A nanobody against the CRISPR protein Csm2

The starting design is a 116-residue nanobody that sets all three of its CDR loops against a helical surface of the CRISPR system Cms protein Csm2 from Desulfobacterales. Every structure here is modelled, and every statement about binding is a prediction from those models, not a measurement.

Target sequence: MNFWKDKEKGHVNAELFSKEAERMAEKLGNEGKNFKGKIDKNKSSQIRKFYDELVRLADEVRHAPERWPLIEPRVHMLVAKAAYASGRGLVSDGFRGFIQDGATSVSNPEELQIWKDYFESIIGFFKMKYPKD

Starting nanobody: EVQLVESGGGLVQAGGSLGLSCSASGLEFSMSLMGWYRQAPGKQREFVARIILEIITNYADTVKGRFTISRDNAKNTVYLQMNSLKPEDTAVYYCSSLDFDNETYWGQGTLVTVSS

A model of the two together, with the target as the first chain:
């Protein structure tokens, strides 16, 4: 997962919030559809559980950045939760991979905020395409 | 009740190796994030290594390449193989677990002393 256009200058990869988020939302929709085109995996309620936890973690570290060593293991725990949800058929392998890539790529509080905003953008595009799932 | 019990600590010469183990009970071991932390005298507890699921590992920079974390879910046990030990590795080593409810559990610790 590529958070930076220029990491040394603090320039965020803005394509995460547009082109990449739209591409990921389309992928999750395609993987989540059944034969009738209805979302069966990757329902908004399942994806939002992961997003809501990511928001809580991002908020906690924003208020207390020195706590990052205590927050990081909870970010990594999302990998196990996504694998469990995938094994039960609730989310697609593409979603499991998205969580794994994000959680293992984030190394500091600022990158956690970028990942949260990227995930929020994905949900926005997904909800636009599948408003009643 | 969750219990984490470390073993394998002891005295070892610099450049030597030592293997730690941590037996876990009272938790869903295969779904728990397992880890090792250490605390040297007069210092704060610091992260050493963690293992997510079976093979996804993360290490502190100070131990990368020398230490290896692994787990055996059938035995509810997590391991820390420590190679190329340095006097700076002298510490009490603590096993940790993080469950799906974000509850953290700690073992009592095992002392590792690395002599020069």

Residues are numbered sequentially along each chain, not by an antibody scheme. In CDR1, Met31 rests on target Tyr84 and Leu33 on target Pro73, His76 and Met77. CDR2 runs along the same helix, with Arg50 forming a salt bridge to target Glu72. CDR3 covers target Met77 and its neighbours and reaches target Glu53. Each round alters the template, meaning the best design so far, and is judged against it.

Round 1 makes Ile52Leu/Ile56Ala in CDR2, where Ile52 touches target His76 and Val79, and Ile56 touches target Gln100. According to the structural model, the pair greatly decreases binding. No reliable pose emerges, so contacts cannot explain the loss.

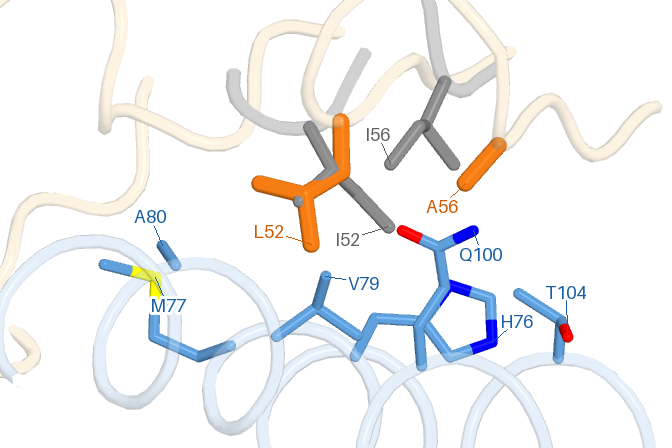
Ile52Leu/Ile56Ala near target His76, Val79 and Gln100, with old side chains gray, new ones orange and target residues blue. Dashes in these pictures mark polar contacts in a single prediction; a bond that most other predictions lack is treated as absent in the text.

Round 2 makes Leu98Ala/Asn102Tyr in CDR3. Leu98 lies against target Pro73, Arg74 and Met77, while Asn102 touches Arg74 and hydrogen-bonds to target Glu53. Predicted affinity is severely compromised. The variant cannot be placed with confidence, though alanine may leave a hollow where leucine sat.

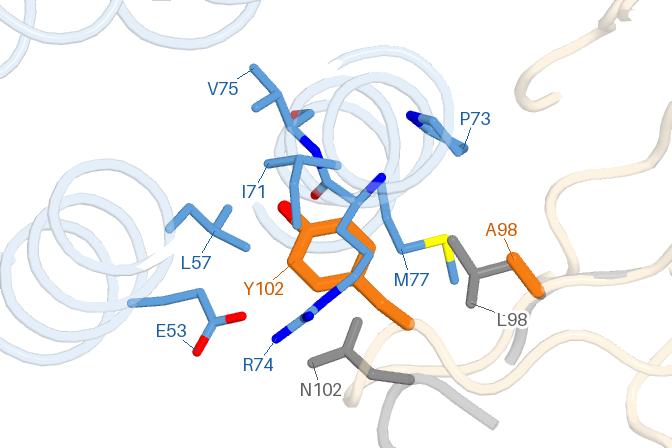
Leu98Ala/Asn102Tyr, laid onto the template's pose, near target Glu53, Pro73, Arg74 and Met77.

Round 3 makes Leu33Ile/Asn58Lys. Leu33 contacts target Pro73, His76 and Met77, and Asn58 in CDR2 contacts His76. The binder is predicted to outperform the template, and both replacements are kept. Ile33 gives up Pro73, while Lys58 holds His76 and adds a salt bridge to target Glu72. That charge pair is a plausible source of the gain, although the branched shape of isoleucine may also count.

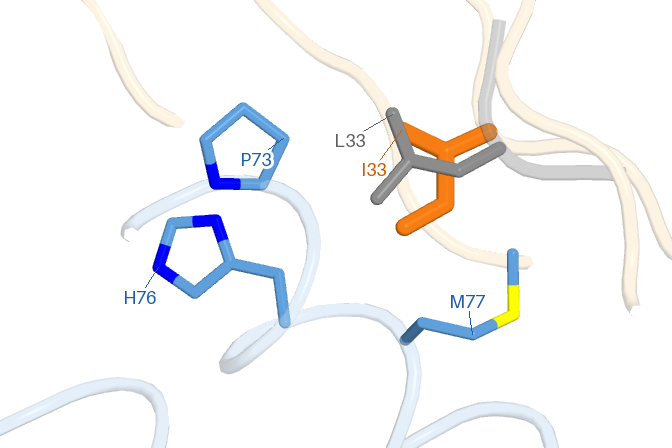
Leu33Ile beside target Pro73, His76 and Met77.

Round 4 makes Phe100Met/Asn102Tyr. Phe100 meets target Met77, Ala80, Lys81 and Tyr84, with a backbone hydrogen bond to Lys81; Asn102 in this template touches only target Arg74. With these replacements, the binder is expected to bind more tightly, and it becomes the template. Met100 keeps everything except Ala80. Tyr102 hydrogen-bonds to target Glu53 and lies against it, Arg74 and Met77, while binder Leu98 loses Arg74. Tyrosine seems to offer both a packing surface and a polar tip. Its presence here also suggests that the loss in round 2 involved Leu98Ala.

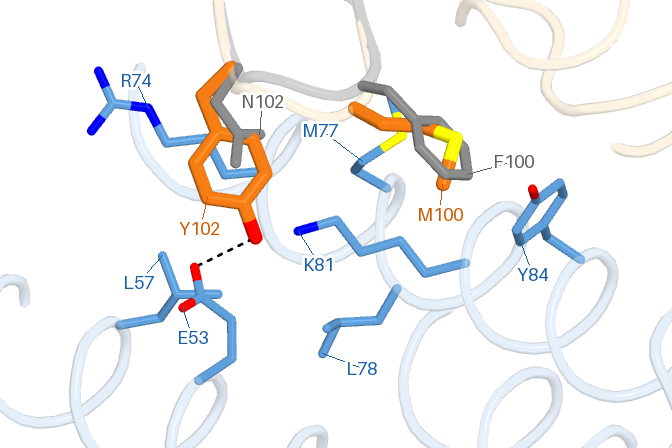
Phe100Met/Asn102Tyr among target Glu53, Arg74, Met77, Lys81 and Tyr84.

Round 5 makes Leu98Met/Met100Trp. Leu98 now touches target Pro73 and Met77, and Met100 spans target Met77, Lys81 and Tyr84. The predicted effect on affinity is detrimental. Met98 picks up target Arg74, but Trp100 loses Met77 while keeping its other contacts. A rigid indole may follow this helix less well than a flexible chain does.

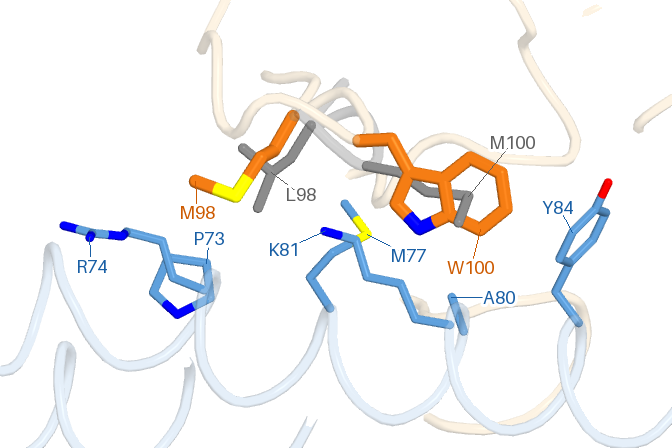
Leu98Met/Met100Trp against target Pro73, Arg74, Met77, Lys81 and Tyr84.

Round 6 makes Arg50Val/Tyr102Trp. Arg50 pairs with target Glu72 and touches Pro73, while Tyr102 engages target Glu53, Arg74 and Met77. Modelled engagement of the target wanes sharply. There is no trustworthy pose to inspect, but valine cannot form a salt bridge and tryptophan lacks the tyrosine hydroxyl, so both polar anchors may suffer.

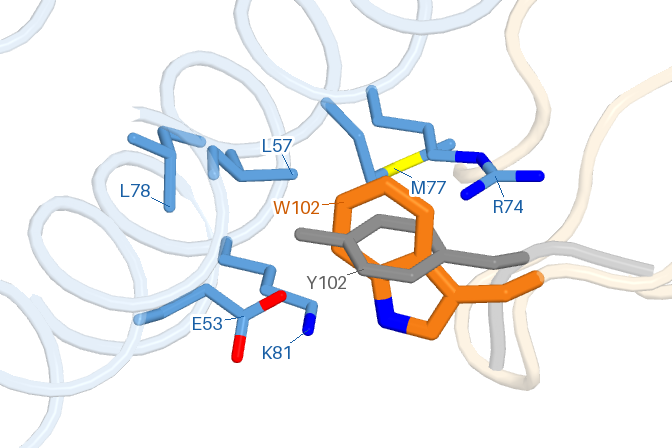
Tyr102Trp, laid onto the template's pose, near target Glu53, Arg74 and Met77.

Round 7 makes Lys58Asn/Met100Val. Lys58 bridges to target Glu72 and touches His76, and Met100 lies along target Met77, Lys81 and Tyr84. In the structural model, the pair decreases binding. Asn58 retains only His76, and Val100 only the backbone hydrogen bond. Elsewhere, binder Met31 gains target Ala80 and binder Leu53 loses target Ala83. Both new side chains seem too short to reach their predecessors' partners.

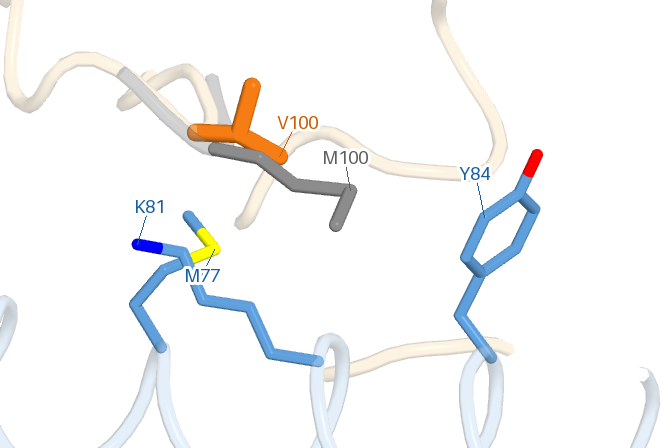
Met100Val beside target Met77, Lys81 and Tyr84.

Round 8 makes Leu53Ile/Lys58Leu in CDR2. Leu53 covers target Ala80 and Ala83, and Lys58 engages target Glu72 and His76. Computed affinity is badly compromised. Ile53 only grazes Ala80, Leu58 keeps just His76, and binder Arg50 also loses its salt bridge. Leaving Glu72 without either positive partner probably compounds the poorer packing.

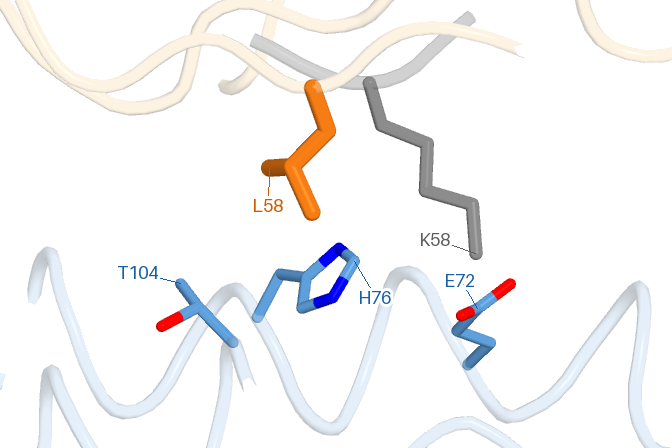
Lys58Leu near target Glu72, His76 and Thr104.

Round 9 makes Glu28Phe/Met31Phe in CDR1. Glu28 has no lasting contact, and Met31 touches target Tyr84. The variant outperforms the template in the prediction and takes its place. Both rings meet Tyr84, and Phe31 extends over target Ala80 and Ala83. The small alanines probably leave room for a broad nonpolar side chain, though the two contributions cannot be separated.

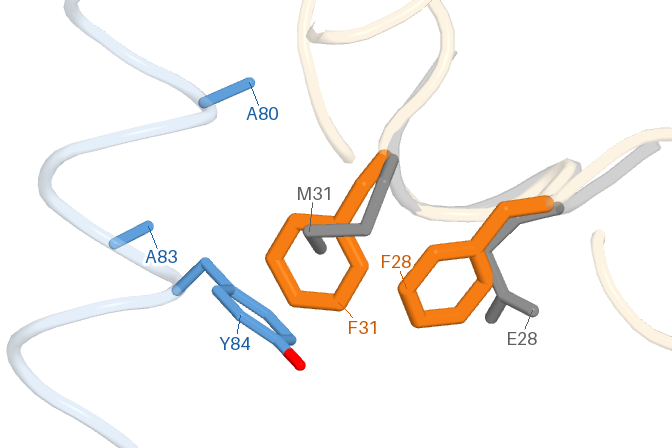
Glu28Phe/Met31Phe beside target Ala80, Ala83 and Tyr84.

Round 10 makes Ile33Leu/Met100Thr. Ile33 sits on target His76 and Met77, and Met100 on target Met77, Lys81 and Tyr84. So altered, the binder is expected to bind far more loosely. Leu33 trades Met77 for target Pro73 and Thr100 loses Tyr84, although binder Ile52 gains target Ala80. Thinner nonpolar cover on Met77 and Tyr84 may be responsible.

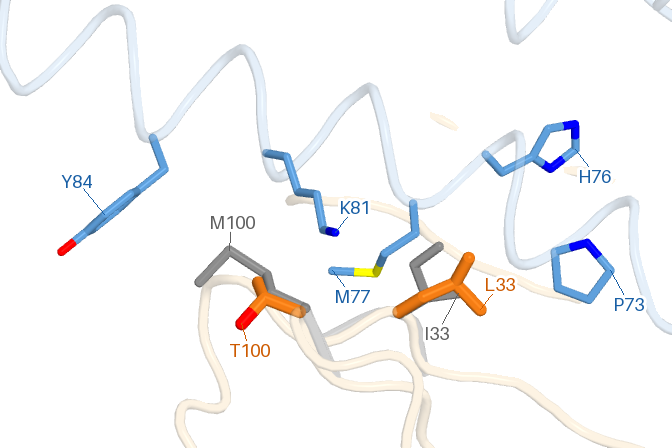
Ile33Leu/Met100Thr along target Pro73, His76, Met77, Lys81 and Tyr84.

Round 11 makes Ile33Leu/Asp99Val. Ile33 contacts target His76 and Met77, while Asp99 in CDR3 merely brushes Met77. The computed effect on affinity is strongly detrimental. Yet Leu33 keeps both partners and adds target Pro73, Val99 still brushes Met77, and binder Tyr102 gains target Lys81. The contacts do not explain this result. Leucine at 33 is shared with round 10, which makes it suspect without isolating it.

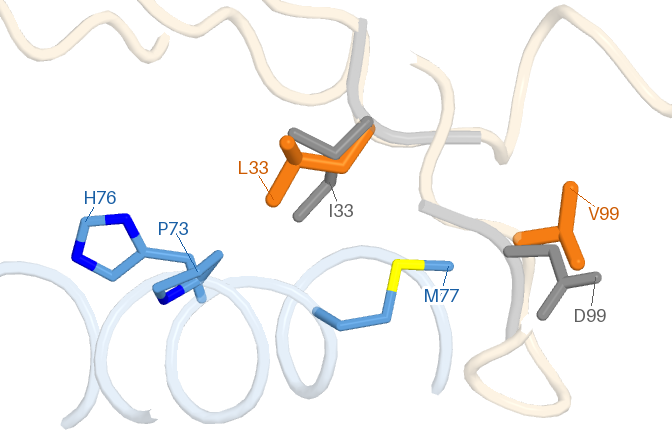
Ile33Leu/Asp99Val near target Pro73, His76 and Met77.

Round 12 makes Ile55Asp/Leu98Met. Ile55 in CDR2 makes no persistent contact, and Leu98 touches target Pro73 and Met77. Predicted engagement intensifies, and both replacements pass into the template. Asp55 stays off the target, while Met98 adds target Arg74. Methionine's longer reach may help, which would point to Trp100 as the liability in round 5, but an indirect contribution from Asp55 remains possible.

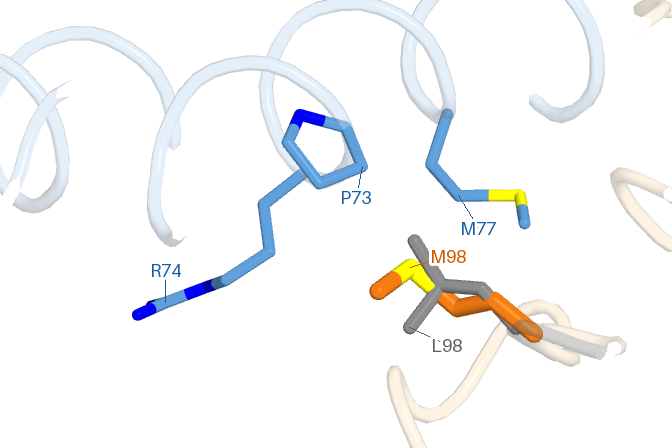
Leu98Met against target Pro73, Arg74 and Met77.

Round 13 makes Phe28Gln/Arg50Ser. Phe28 leans on target Tyr84. Arg50 bridges to target Glu72, lies on Pro73 and His76, and hydrogen-bonds to the latter. According to the model, binding decreases greatly. Gln28 scarcely reaches Tyr84, and Ser50 has no stable contact. Binder Phe31 and Leu53 both lose target Ala80, and Leu53 also loses target Val79, suggesting that the replaced residues help seat their neighbours.

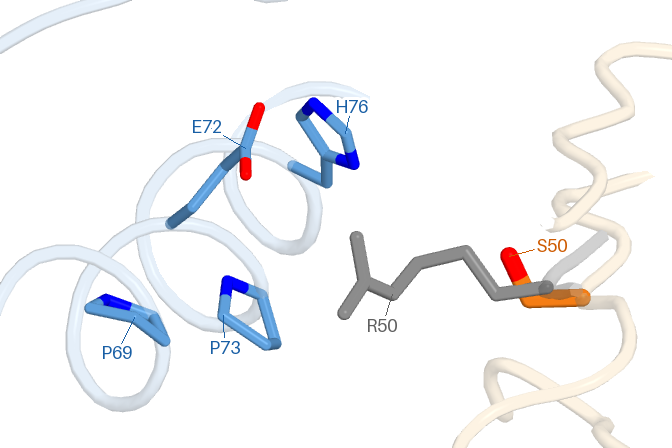
Arg50Ser near target Pro69, Glu72, Pro73 and His76.

Round 14 makes Phe31Leu/Leu53Asp. Phe31 covers target Ala80, Ala83 and Tyr84, and Leu53 covers target Val79 and the same alanines. Predicted affinity is heavily compromised. Leu31 keeps only Tyr84, Asp53 finds no lasting partner, and binder Phe28 slips off Tyr84. This nonpolar patch offers a carboxylate nothing in exchange for its water, and uncovering the patch is the likely cost.

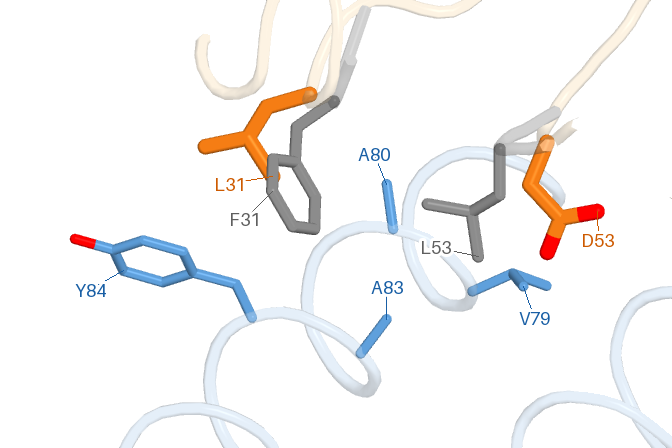
Phe31Leu/Leu53Asp beside target Val79, Ala80, Ala83 and Tyr84.

Round 15 makes Lys58Arg/Tyr102Arg. Lys58 engages target Glu72 and His76, and Tyr102 target Glu53, Arg74 and Met77. The binder is predicted to underperform the template. Arg58 touches His76 but forms no salt bridge, despite its charge. Arg102 does form one with Glu53, but loses Met77 and sits close to target Arg56 and Arg74, where repulsion may offset the attraction.

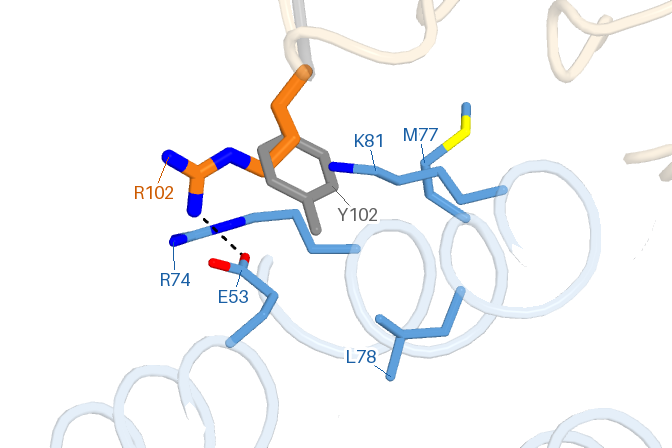
Tyr102Arg among target Glu53, Arg74 and Met77.

Round 16 makes Met100Gln/Tyr102Leu. Met100 contacts target Met77, Lys81 and Tyr84, and Tyr102 contacts target Glu53, Arg74 and Met77. Carrying this pair, the binder is expected to hold the target much more loosely. Binder Gln100 loses Tyr84 and Leu102 loses Glu53, hydrogen bond included. Binder Phe31 and Leu53 also leave target Ala80 and Val79, respectively. Polarity seems to be added where packing is needed and removed where it had a partner.

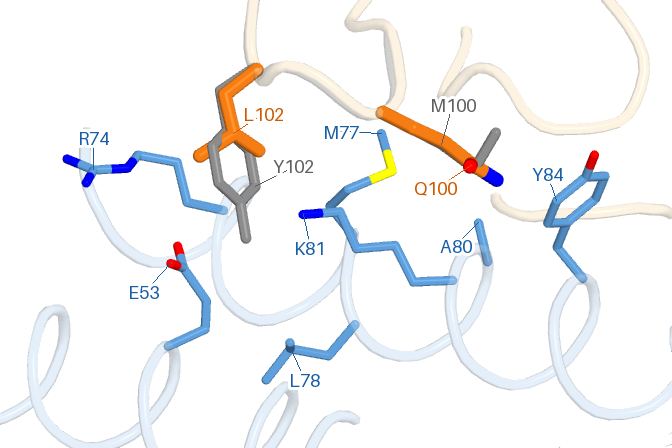
Met100Gln/Tyr102Leu near target Glu53, Arg74, Met77, Lys81 and Tyr84.

Round 17 makes Phe28Val/Arg50Ser. Phe28 touches target Tyr84, and Arg50 holds target Glu72, Pro73 and His76. The expected effect on affinity is detrimental. Neither new residue keeps a stable contact, and binder Phe31 and Leu53 suffer the same losses as in round 13, probably for the same reason. The contacts do not show why the decline is smaller here.

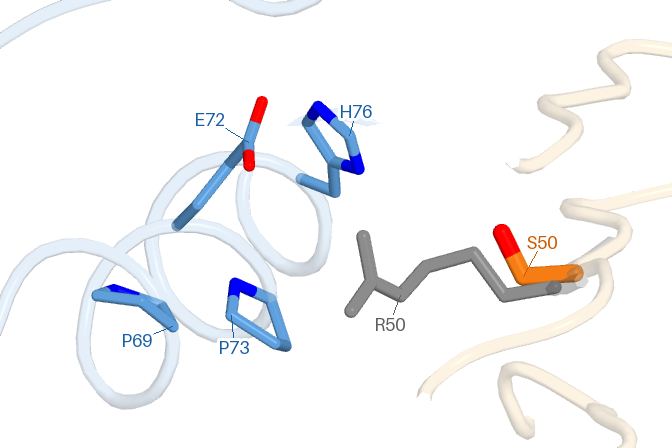
Arg50Ser beside target Glu72, Pro73 and His76.

Round 18 makes Phe31Leu/Ile33Tyr. Phe31 lies over target Ala80, Ala83 and Tyr84, and Ile33 over target His76 and Met77. Computed engagement wanes steeply. Leu31 again keeps only Tyr84. Tyr33 adds target Pro73, but in the binder's CDR2, Arg50 loses its salt bridge, Leu53 loses Ala80 and Lys58 loses His76. The bulky ring may crowd that loop.

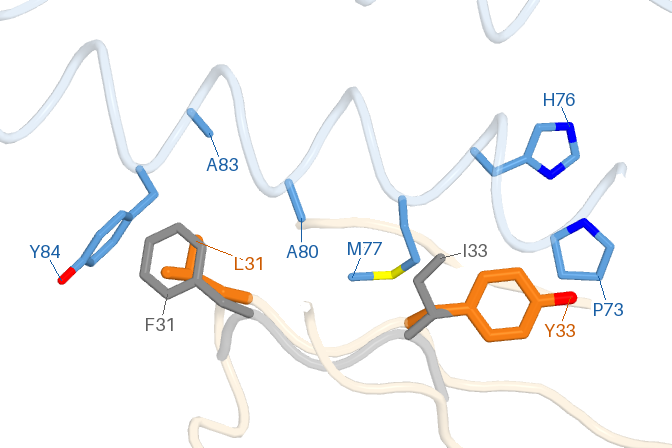
Phe31Leu/Ile33Tyr along target Pro73, His76, Met77, Ala80, Ala83 and Tyr84.

The best design overall is the template from round 12, carrying Glu28Phe/Met31Phe/Leu33Ile/Ile55Asp/Asn58Lys/Leu98Met/Phe100Met/Asn102Tyr. It is predicted to bind far better than the starting nanobody, and its interface is modelled with confidence.

Final nanobody: EVQLVESGGGLVQAGGSLGLSCSASGLFFSFSIMGWYRQAPGKQREFVARIILEDITKYADTVKGRFTISRDNAKNTVYLQMNSLKPEDTAVYYCSSMDMDYETYWGQGTLVTVSS

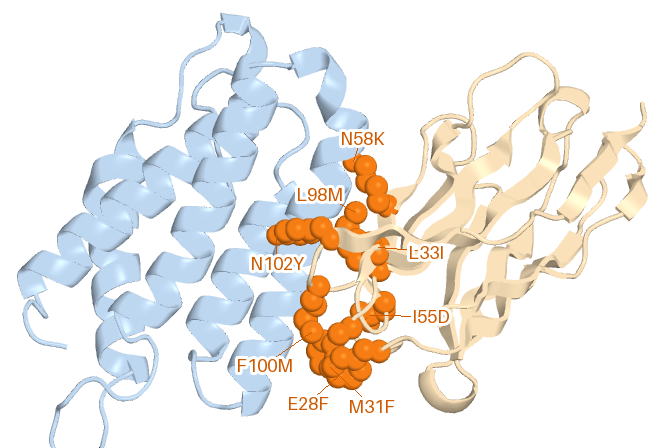
The whole final complex, with the target pale blue, the binder pale orange and the side chains that differ from the start as orange spheres.

The predictions favor nonpolar cover along the target helix from Pro73 to Tyr84, secured by polar contacts to target Glu72 and Glu53. On the binder, that means phenylalanines at 28 and 31 around target Tyr84, leucine at 53 over target Val79, Ala80 and Ala83, and compact isoleucine at 33, with the isoleucines at 52 and 56 retained. Flexible methionines at 98 and 100 flank target Met77. Binder Arg50 and Lys58 supply positive charge to Glu72, and Tyr102 combines packing with a hydrogen bond to Glu53.

Because the replacements come in pairs, each preference is an inference. The predictions disfavor variants that remove a partner of target Glu72, put charge at binder position 53 or 102, shrink 28, 31 or 98, place leucine or tyrosine at 33, or make 100 short, polar or very bulky. Even conservative exchanges deserve caution, since this surface appears to distinguish side chains by shape as well as by chemistry.